# Shaping a nanobody against a polyketide cyclase

The site on this target, a polyketide cyclase from Bacteroidota, posed a problem of mixed chemistry. Leucines and phenylalanines from its loops and helices lay beside a lysine-bearing strand with accessible backbone groups. Burying nonpolar surface is generally favorable, but polar groups stripped of water need new partners, and a binder had to meet both demands with one shape.

Target sequence: MKKIETSITIEASAEQVWQVLTDFKAYPLWSPTIKHFERQPIEGKRCAVILENPDGFKIKMNPRFLCIDPNRELRWKGELLIPGIFDGEHYFILEQVGEGKVRLIQGELFSGLLIPFCKKLLLTTNHGFELFNKAIKQYVEQKD

Starting nanobody: EVQLVESGGGLVQAGGSLRLSCVASGITVSNHLMAWYRQPPGNERDWVATIMYDVTVYADSVKGRFTVSRDNAKNTLYLQMNSLEPEDTATYYCWDQSSDIWGQGTLVTVSS

In silico complex, binder last:
């Protein structure tokens, strides 16, 4: 299992960040990487997600949403191919860190037989998380 | 629109070789996870090989005999099939993961 995890501090409340994070139809307006949700995500259900890494690599996943916990956690898990070959569990966690400040943690747990051989994908995914974090920070803070 | 067109299928003797092509439009093959599948007559579609970035992976039944590759300048995915056996007889399909688009297939018949 391999883990990528990034974080960024956003000058906003957890509620403000959560509203942007879960406004799934608005992602194309601001997100450089997570491009489209096929339908409204519901905890326990699958929903297709279109992703694009900074190098232009495009991925369609149909993850099951594991956690939609308001103002705290958004988490899903899917497979790129068949289960056990390349699996990814993607998460966002919001942590209050001061008055009007929240830490957004974005990470992915990678597992499966191909993961040891996917160095390029892991690097470009990590870069994509950094770009996403900056984009959501800018989008949220400019609404204030 | 995404379109995948396979070619190169045909009749070949056991032990022979054949190279299949999948010409893509509407996508850039180097930026996609792509795969070859095959459907033997009267059977389900079986996974054959996958390419993602520089990573390739093969079904056990073809490992060491088949090689997937691509030519980015021609936006084309290849499947080189060596040491063909009668059980390799199938319609071979190219597949793009992100669009979930399949080609029309190309028939490979391996005679004994």
């Amino acid at each position: 299992m391999k883990k990528i995890e990034t974080s960024i501090t956003i000058e906003a409340s957890a509620e403000q960040v959560w509203q942007v994070l879960t406004d799934f139809k608005a992602y194309p307006l601001w997100s450089p990487t997570i491009k489209h949700f096929e339908r409204q995500p519901i905890e326990g259900k699958r929903c297709a997600v279109i992703l694009e890494n900074p190098d232009g690599f495009k991925i369609k996943m149909n993850p099951r949403f594991l956690c939609i916990d308001p103002n705290r956690e958004l988490r899903w898990k899917g497979e790129l191919l068949i289960p056990g070959i390349f699996d990814g569990e993607h998460y966002f966690i919001l942590e209050q860190v001061g008055e009007g400040k929240v830490r957004l943690i974005q990470g992915e747990l990678f597992s499966g037989l191909l993961i040891p051989f996917c160095k390029k994908l892991l690097l470009t995914t990590n870069h994509g998380f950094e770009l996403f974090n900056k984009a959501i920070k800018q989008y949220v803070e400019q609404k204030d | 629109e995404v379109q995948l067109v396979e070619s190169g299928g045909g009749l070949v003797q056991a032990g022979g070789s054949l190279r299949l092509s999948c010409v893509a439009s509407g996508i850039t093959v180097s930026n996609h996870l792509m795969a070859w599948y095959r459907q033997p007559p009267g059977n389900e579609r079986d996974w054959v090989a996958t390419i993602m970035y520089d990573v390739t992976v093969y079904a056990d039944s073809v490992k060491g005999r088949f090689t997937v590759s691509r030519d980015n300048a021609k936006n084309t995915l290849y499947l080189q099939m060596n040491s063909l056996e009668p059980e390799d007889t199938a319609t071979y399909y190219c597949w793009d993961q992100s669009s979930d688009i399949w080609g029309q297939g190309t028939l490979v018949t391996v005679s004994s």

All structures and outcomes were computed rather than measured, with effects on binding predicted by evaluating modelled interfaces. Each mutant was compared with the working design, meaning the best variant up to that point. Residues were numbered sequentially along each chain, without an antibody numbering scheme.

## The nonpolar patch and the neighboring strand

The replacement M52T altered the binder's second complementarity-determining loop, CDR2, where Met52 lay against the target's Phe57, Phe86 and Leu121. The result was a large predicted loss. The mutant could not be placed reliably on the target, so its contacts were unknown. Threonine, short and branched near the backbone, probably could not reach the nonpolar cluster that methionine had spanned.

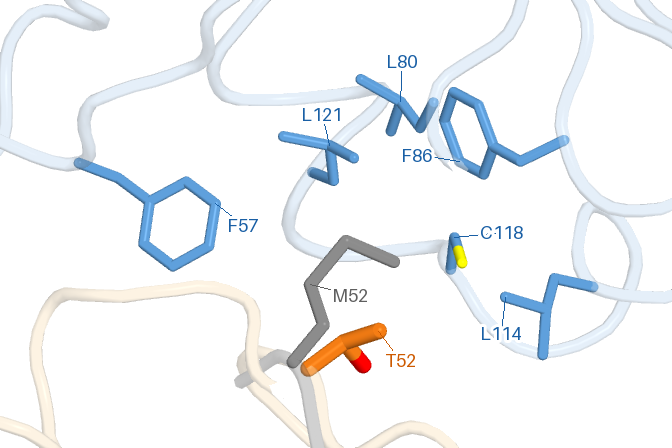
M52T, with the old side chain in gray, the new one in orange and target residues, including Phe57, Phe86 and Leu121, in blue. These views use one predicted model apiece and draw its polar contacts as dashes; the text follows the consensus of the predictions, so the two can differ.

In CDR1, H32Y enlarged the ring of binder His32, which rested on target Lys58. A predicted loss followed, and His32 stayed. No dependable binding geometry emerged, leaving crowding by the larger ring as only a possible explanation.

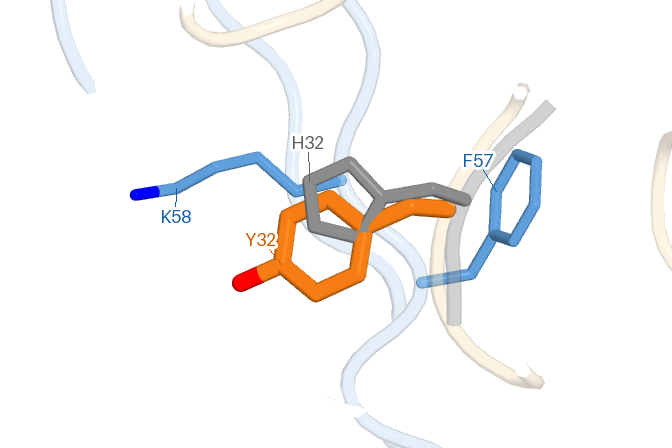
H32Y beside target Phe57 and Lys58.

M52N put an amide in place of the methionine that touched target Phe57, Phe86 and Leu121. This mutant suffered a large predicted loss, and its position on the target was uncertain. Asparagine and threonine are both shorter and more polar than methionine, so the two results suggested a need for reach, nonpolar character or both.

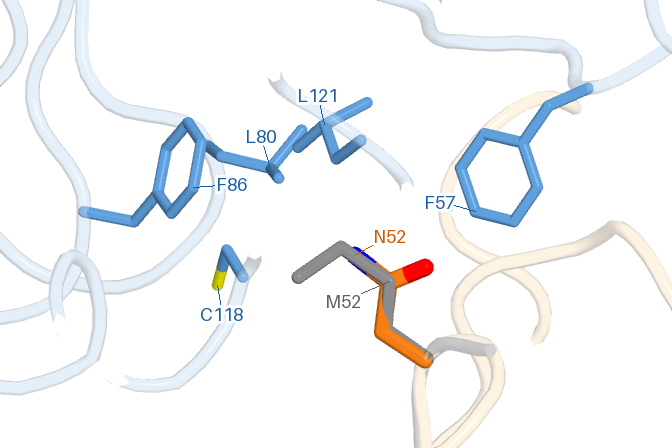
M52N, laid onto the working design's pose, among target Phe57, Leu80, Phe86 and Leu121.

L33N and T50S were made together. Binder Leu33 had covered target Leu80 and Leu81, and binder Thr50 had also met Leu81. The pair produced a large predicted loss, with no trustworthy model of the complex. Both replacements removed nonpolar surface facing the target's leucines, a plausible cause, although neither could be blamed individually.

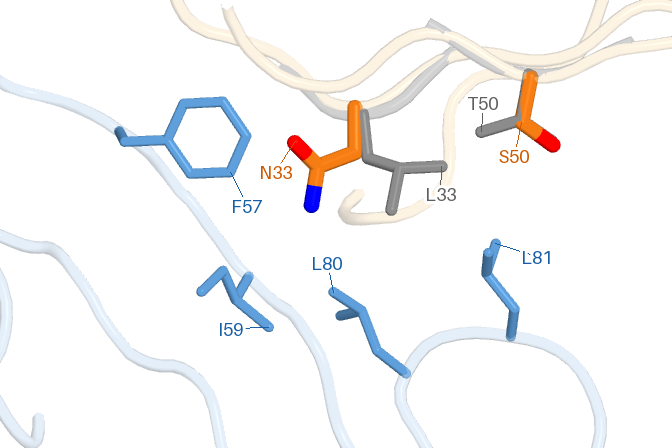
L33N and T50S, superimposed on the working design's pose, near target Leu80 and Leu81.

Y53M replaced a CDR2 tyrosine that hydrogen-bonded to target Asp55 and lay against that residue, Phe57, Lys120 and Leu121. Predicted binding was essentially unchanged, and the working design kept Tyr53. Methionine retained the contacts with Phe57, Lys120 and Leu121 but gave up Asp55, while binder Thr50 lost touch with target Leu81. Packing therefore seemed to matter more here than the hydroxyl's hydrogen bond.

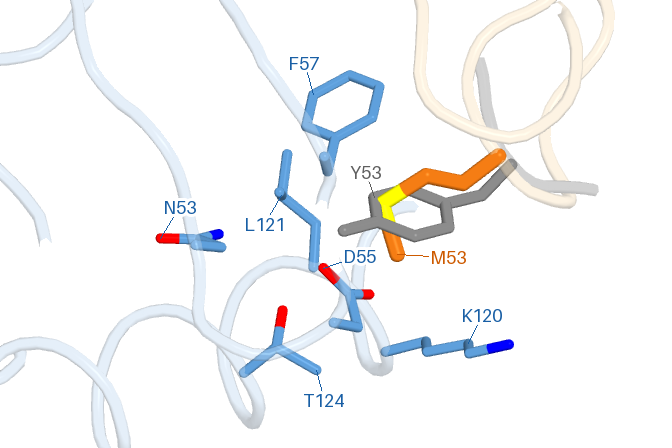
Y53M with target Asp55, Phe57, Lys120 and Leu121.

## The CDR1 and CDR2 flanks

With H32L, an aliphatic side chain took the place of the histidine resting on target Lys58. It brought a predicted loss. Leucine touched both Phe57 and Lys58, and binder Gln97 gained a contact with target Ile59. However, binder Asn31 lost its contact with target Gly56 and its backbone hydrogen bond to Lys58, and binder Met52 parted from target Leu121. Since tyrosine had also fared worse, histidine may have been especially suited to holding CDR1 against the strand.

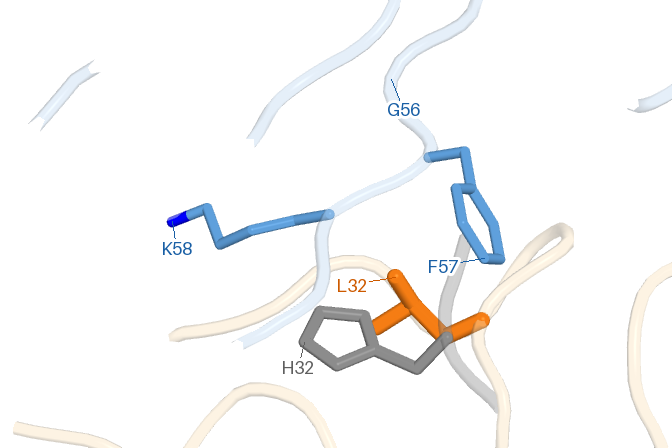
H32L alongside target Gly56, Phe57 and Lys58.

V55A trimmed a CDR2 valine that touched target Phe117 and Cys118. The prediction showed neither a clear gain nor a clear loss, so Val55 remained. Alanine reached the same two residues, while new contacts joined binder Met52 to target Leu114 and binder Gln97 to target Leu80. Valine's extra methyl groups were apparently dispensable, or small adjustments elsewhere made up for them.

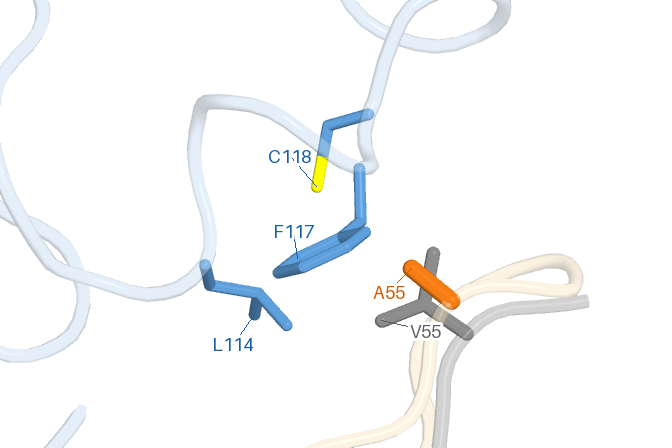
V55A facing target Leu114, Phe117 and Cys118.

N31L changed the CDR1 asparagine that sat against target Gly56 and shared a backbone-to-backbone hydrogen bond with Lys58. This gave a predicted gain, and the mutant became the working design. Leu31 preserved both interactions and also reached target Phe57. A backbone hydrogen bond does not require a particular side chain, so leucine could keep it while covering more of the aromatic residue, the likely source of the benefit.

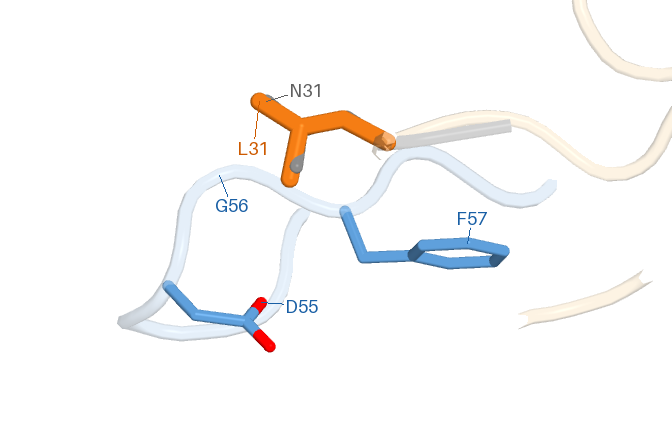
N31L next to target Asp55, Gly56 and Phe57.

The next mutant combined L33P with Y53E. Binder Leu33 had contacted target Leu80 and Leu81. Binder Tyr53, in the current working design, hydrogen-bonded to target Asn53 and Asp55 and packed against Asp55, Phe57, Lys120 and Leu121. The predicted loss was large, and no reliable arrangement of the partners was found. Proline might have distorted CDR1, and glutamate might have been repelled by Asp55, but the two effects could not be separated.

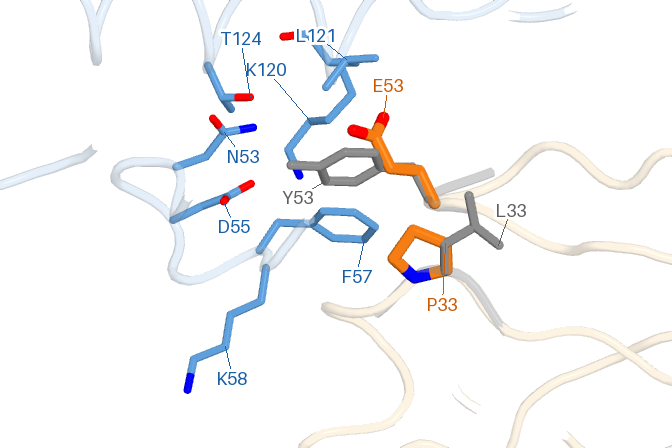
L33P and Y53E, overlaid on the working design's pose, with target Asn53, Asp55, Phe57 and Lys120.

## CDR3 at the strand and CDR2 at the helix

D54M and S98W changed two loops at once. Binder Asp54 in CDR2 had no consistent target partner, whereas Ser98 in CDR3 lay against target Lys58 and Ile59. Together they caused a large predicted loss and left the binding mode unresolved. Tryptophan may have been too bulky beside the strand, though removing the aspartate could also have disturbed CDR2.

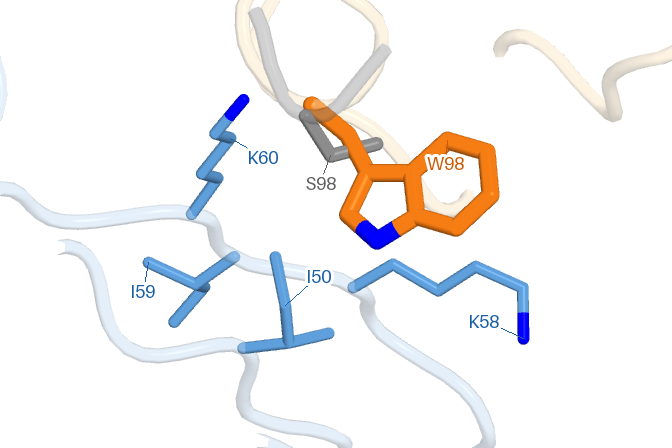
S98W near target Ile50, Lys58, Ile59 and Lys60.

Q97W acted on the binder glutamine that touched target Lys60 and hydrogen-bonded to its backbone. A large loss was predicted. Without a credible model of the complex, the reason could only be inferred: the rigid indole probably could not fit the same space or reproduce the amide's hydrogen bond.

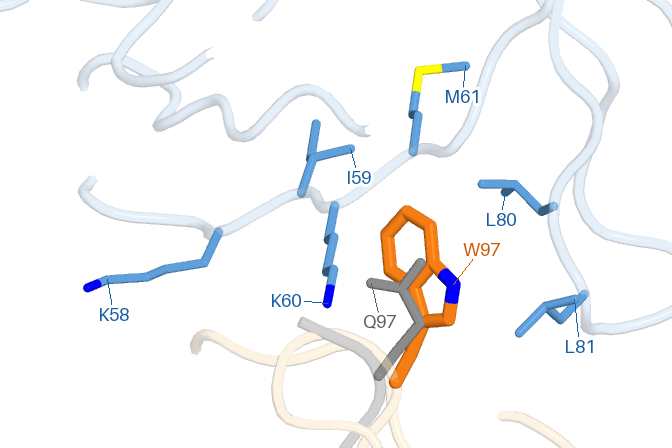
Q97W with target Ile59, Lys60, Leu80 and Leu81.

M34I and Q97N paired a replacement at binder Met34, which had no persistent target contact, with a shortening of the glutamine bonded to target Lys60. The outcome was a predicted gain, and both joined Leu31 in the working design. Asn97 kept the hydrogen bond and packing with Lys60, Ile34 likewise had no regular partner, and binder Ser98 lost its contact with target Ile59. These contacts did not explain the gain. A less flexible amide or better internal packing might have helped, but neither replacement was tested alone.

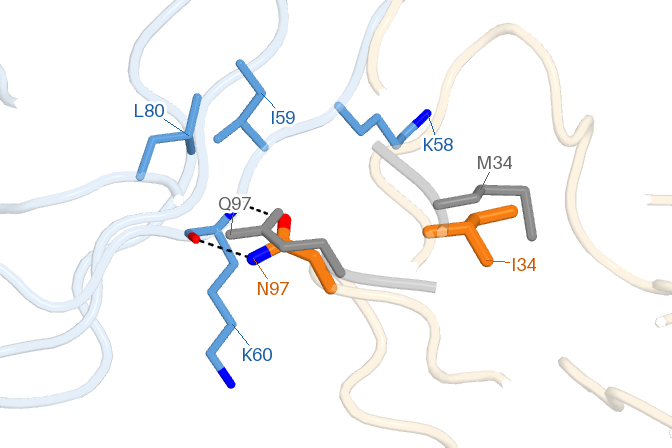
M34I and Q97N with target Lys58, Ile59, Lys60 and Leu80.

Y53A removed the binder ring that lay against target Asp55, Phe57, Lys120 and Leu121, along with the hydroxyl available to bond with Asn53 and Asp55. This registered as a predicted loss. Alanine only grazed Phe57. Methionine had been tolerated here in the starting design, so the missing bulk was a likelier cause than the missing hydrogen bonds.

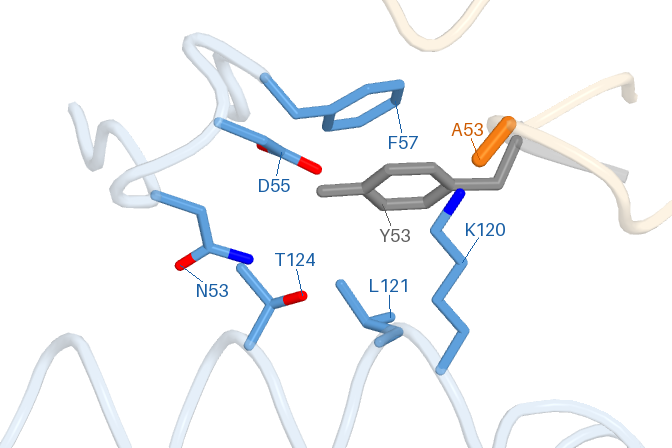
Y53A amid target Asn53, Asp55, Phe57, Lys120 and Leu121.

N97I and S98Q altered adjacent CDR3 residues, of which Asn97 bonded to the backbone of target Lys60 and Ser98 touched target Lys58. The mutant showed a large predicted loss and had no well-defined placement. Isoleucine's side chain cannot form a hydrogen bond, and glutamine needs more room than serine. Either could have been responsible, although the result agreed with Q97W in suggesting a preference for an amide at position 97.

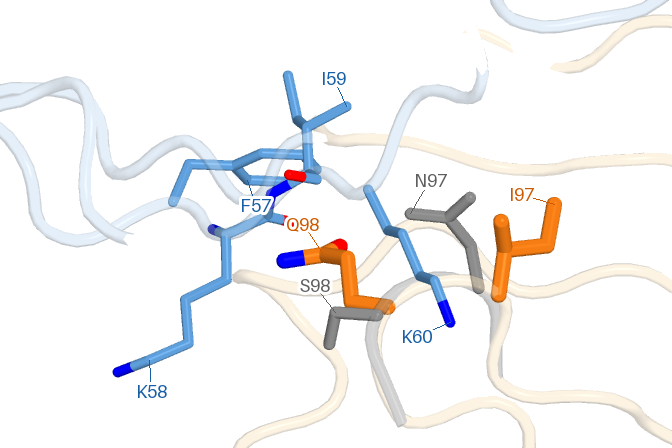
N97I and S98Q, set onto the working design's pose, along target Phe57, Lys58, Ile59 and Lys60.

## The target's leucine loop

T50M lengthened the CDR2 side chain that met target Leu81. It yielded a predicted gain and was carried forward. Met50 still contacted Leu81, and binder Met52 picked up a contact with target Leu121, one also seen in the starting design. The longer, less polar side chain probably covered Leu81 more fully and may have helped CDR2 settle against the target.

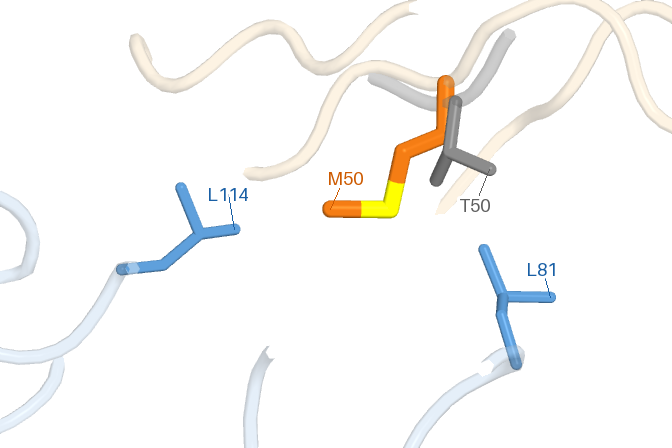
T50M beside target Leu81 and Leu114.

## The interface as a whole

The best design overall carried N31L, M34I, T50M and Q97N. It showed a large predicted gain over the start, and its interface was modelled with confidence.

Final nanobody: EVQLVESGGGLVQAGGSLRLSCVASGITVSLHLIAWYRQPPGNERDWVAMIMYDVTVYADSVKGRFTVSRDNAKNTLYLQMNSLEPEDTATYYCWDNSSDIWGQGTLVTVSS

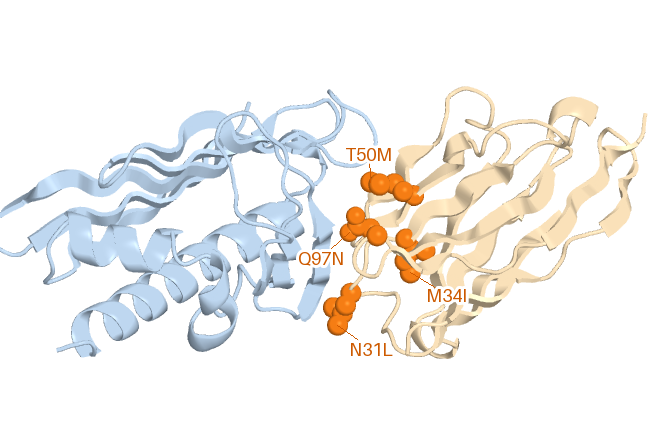
The final complex, with the target in pale blue, the binder in pale orange and the side chains that differ from the start as orange spheres.

The predictions favored broad nonpolar coverage of this target. Binder Met52 reached target Phe57, Leu80, Phe86 and Leu121, while binder Leu33 covered Leu80, and binder Trp47, Met50 and Trp95 gathered around target Leu81. Position 53 appeared to need a sizable side chain, with tyrosine and methionine serving about equally, whereas position 55 accepted valine or alanine.

Along the strand, the predictions favored keeping the hydrogen bonds to the backbone of target Lys58 and Lys60. The preferred binder residues were leucine at 31, histidine at 32 and an amide at 97, best as asparagine accompanied by Ile34. They disfavored short polar residues at 52, alanine at 53, leucine or tyrosine at 32 and tryptophan at 97. Asparagine or proline at 33, glutamate at 53 and larger residues at 98 also looked worth avoiding, though that evidence came only from paired replacements.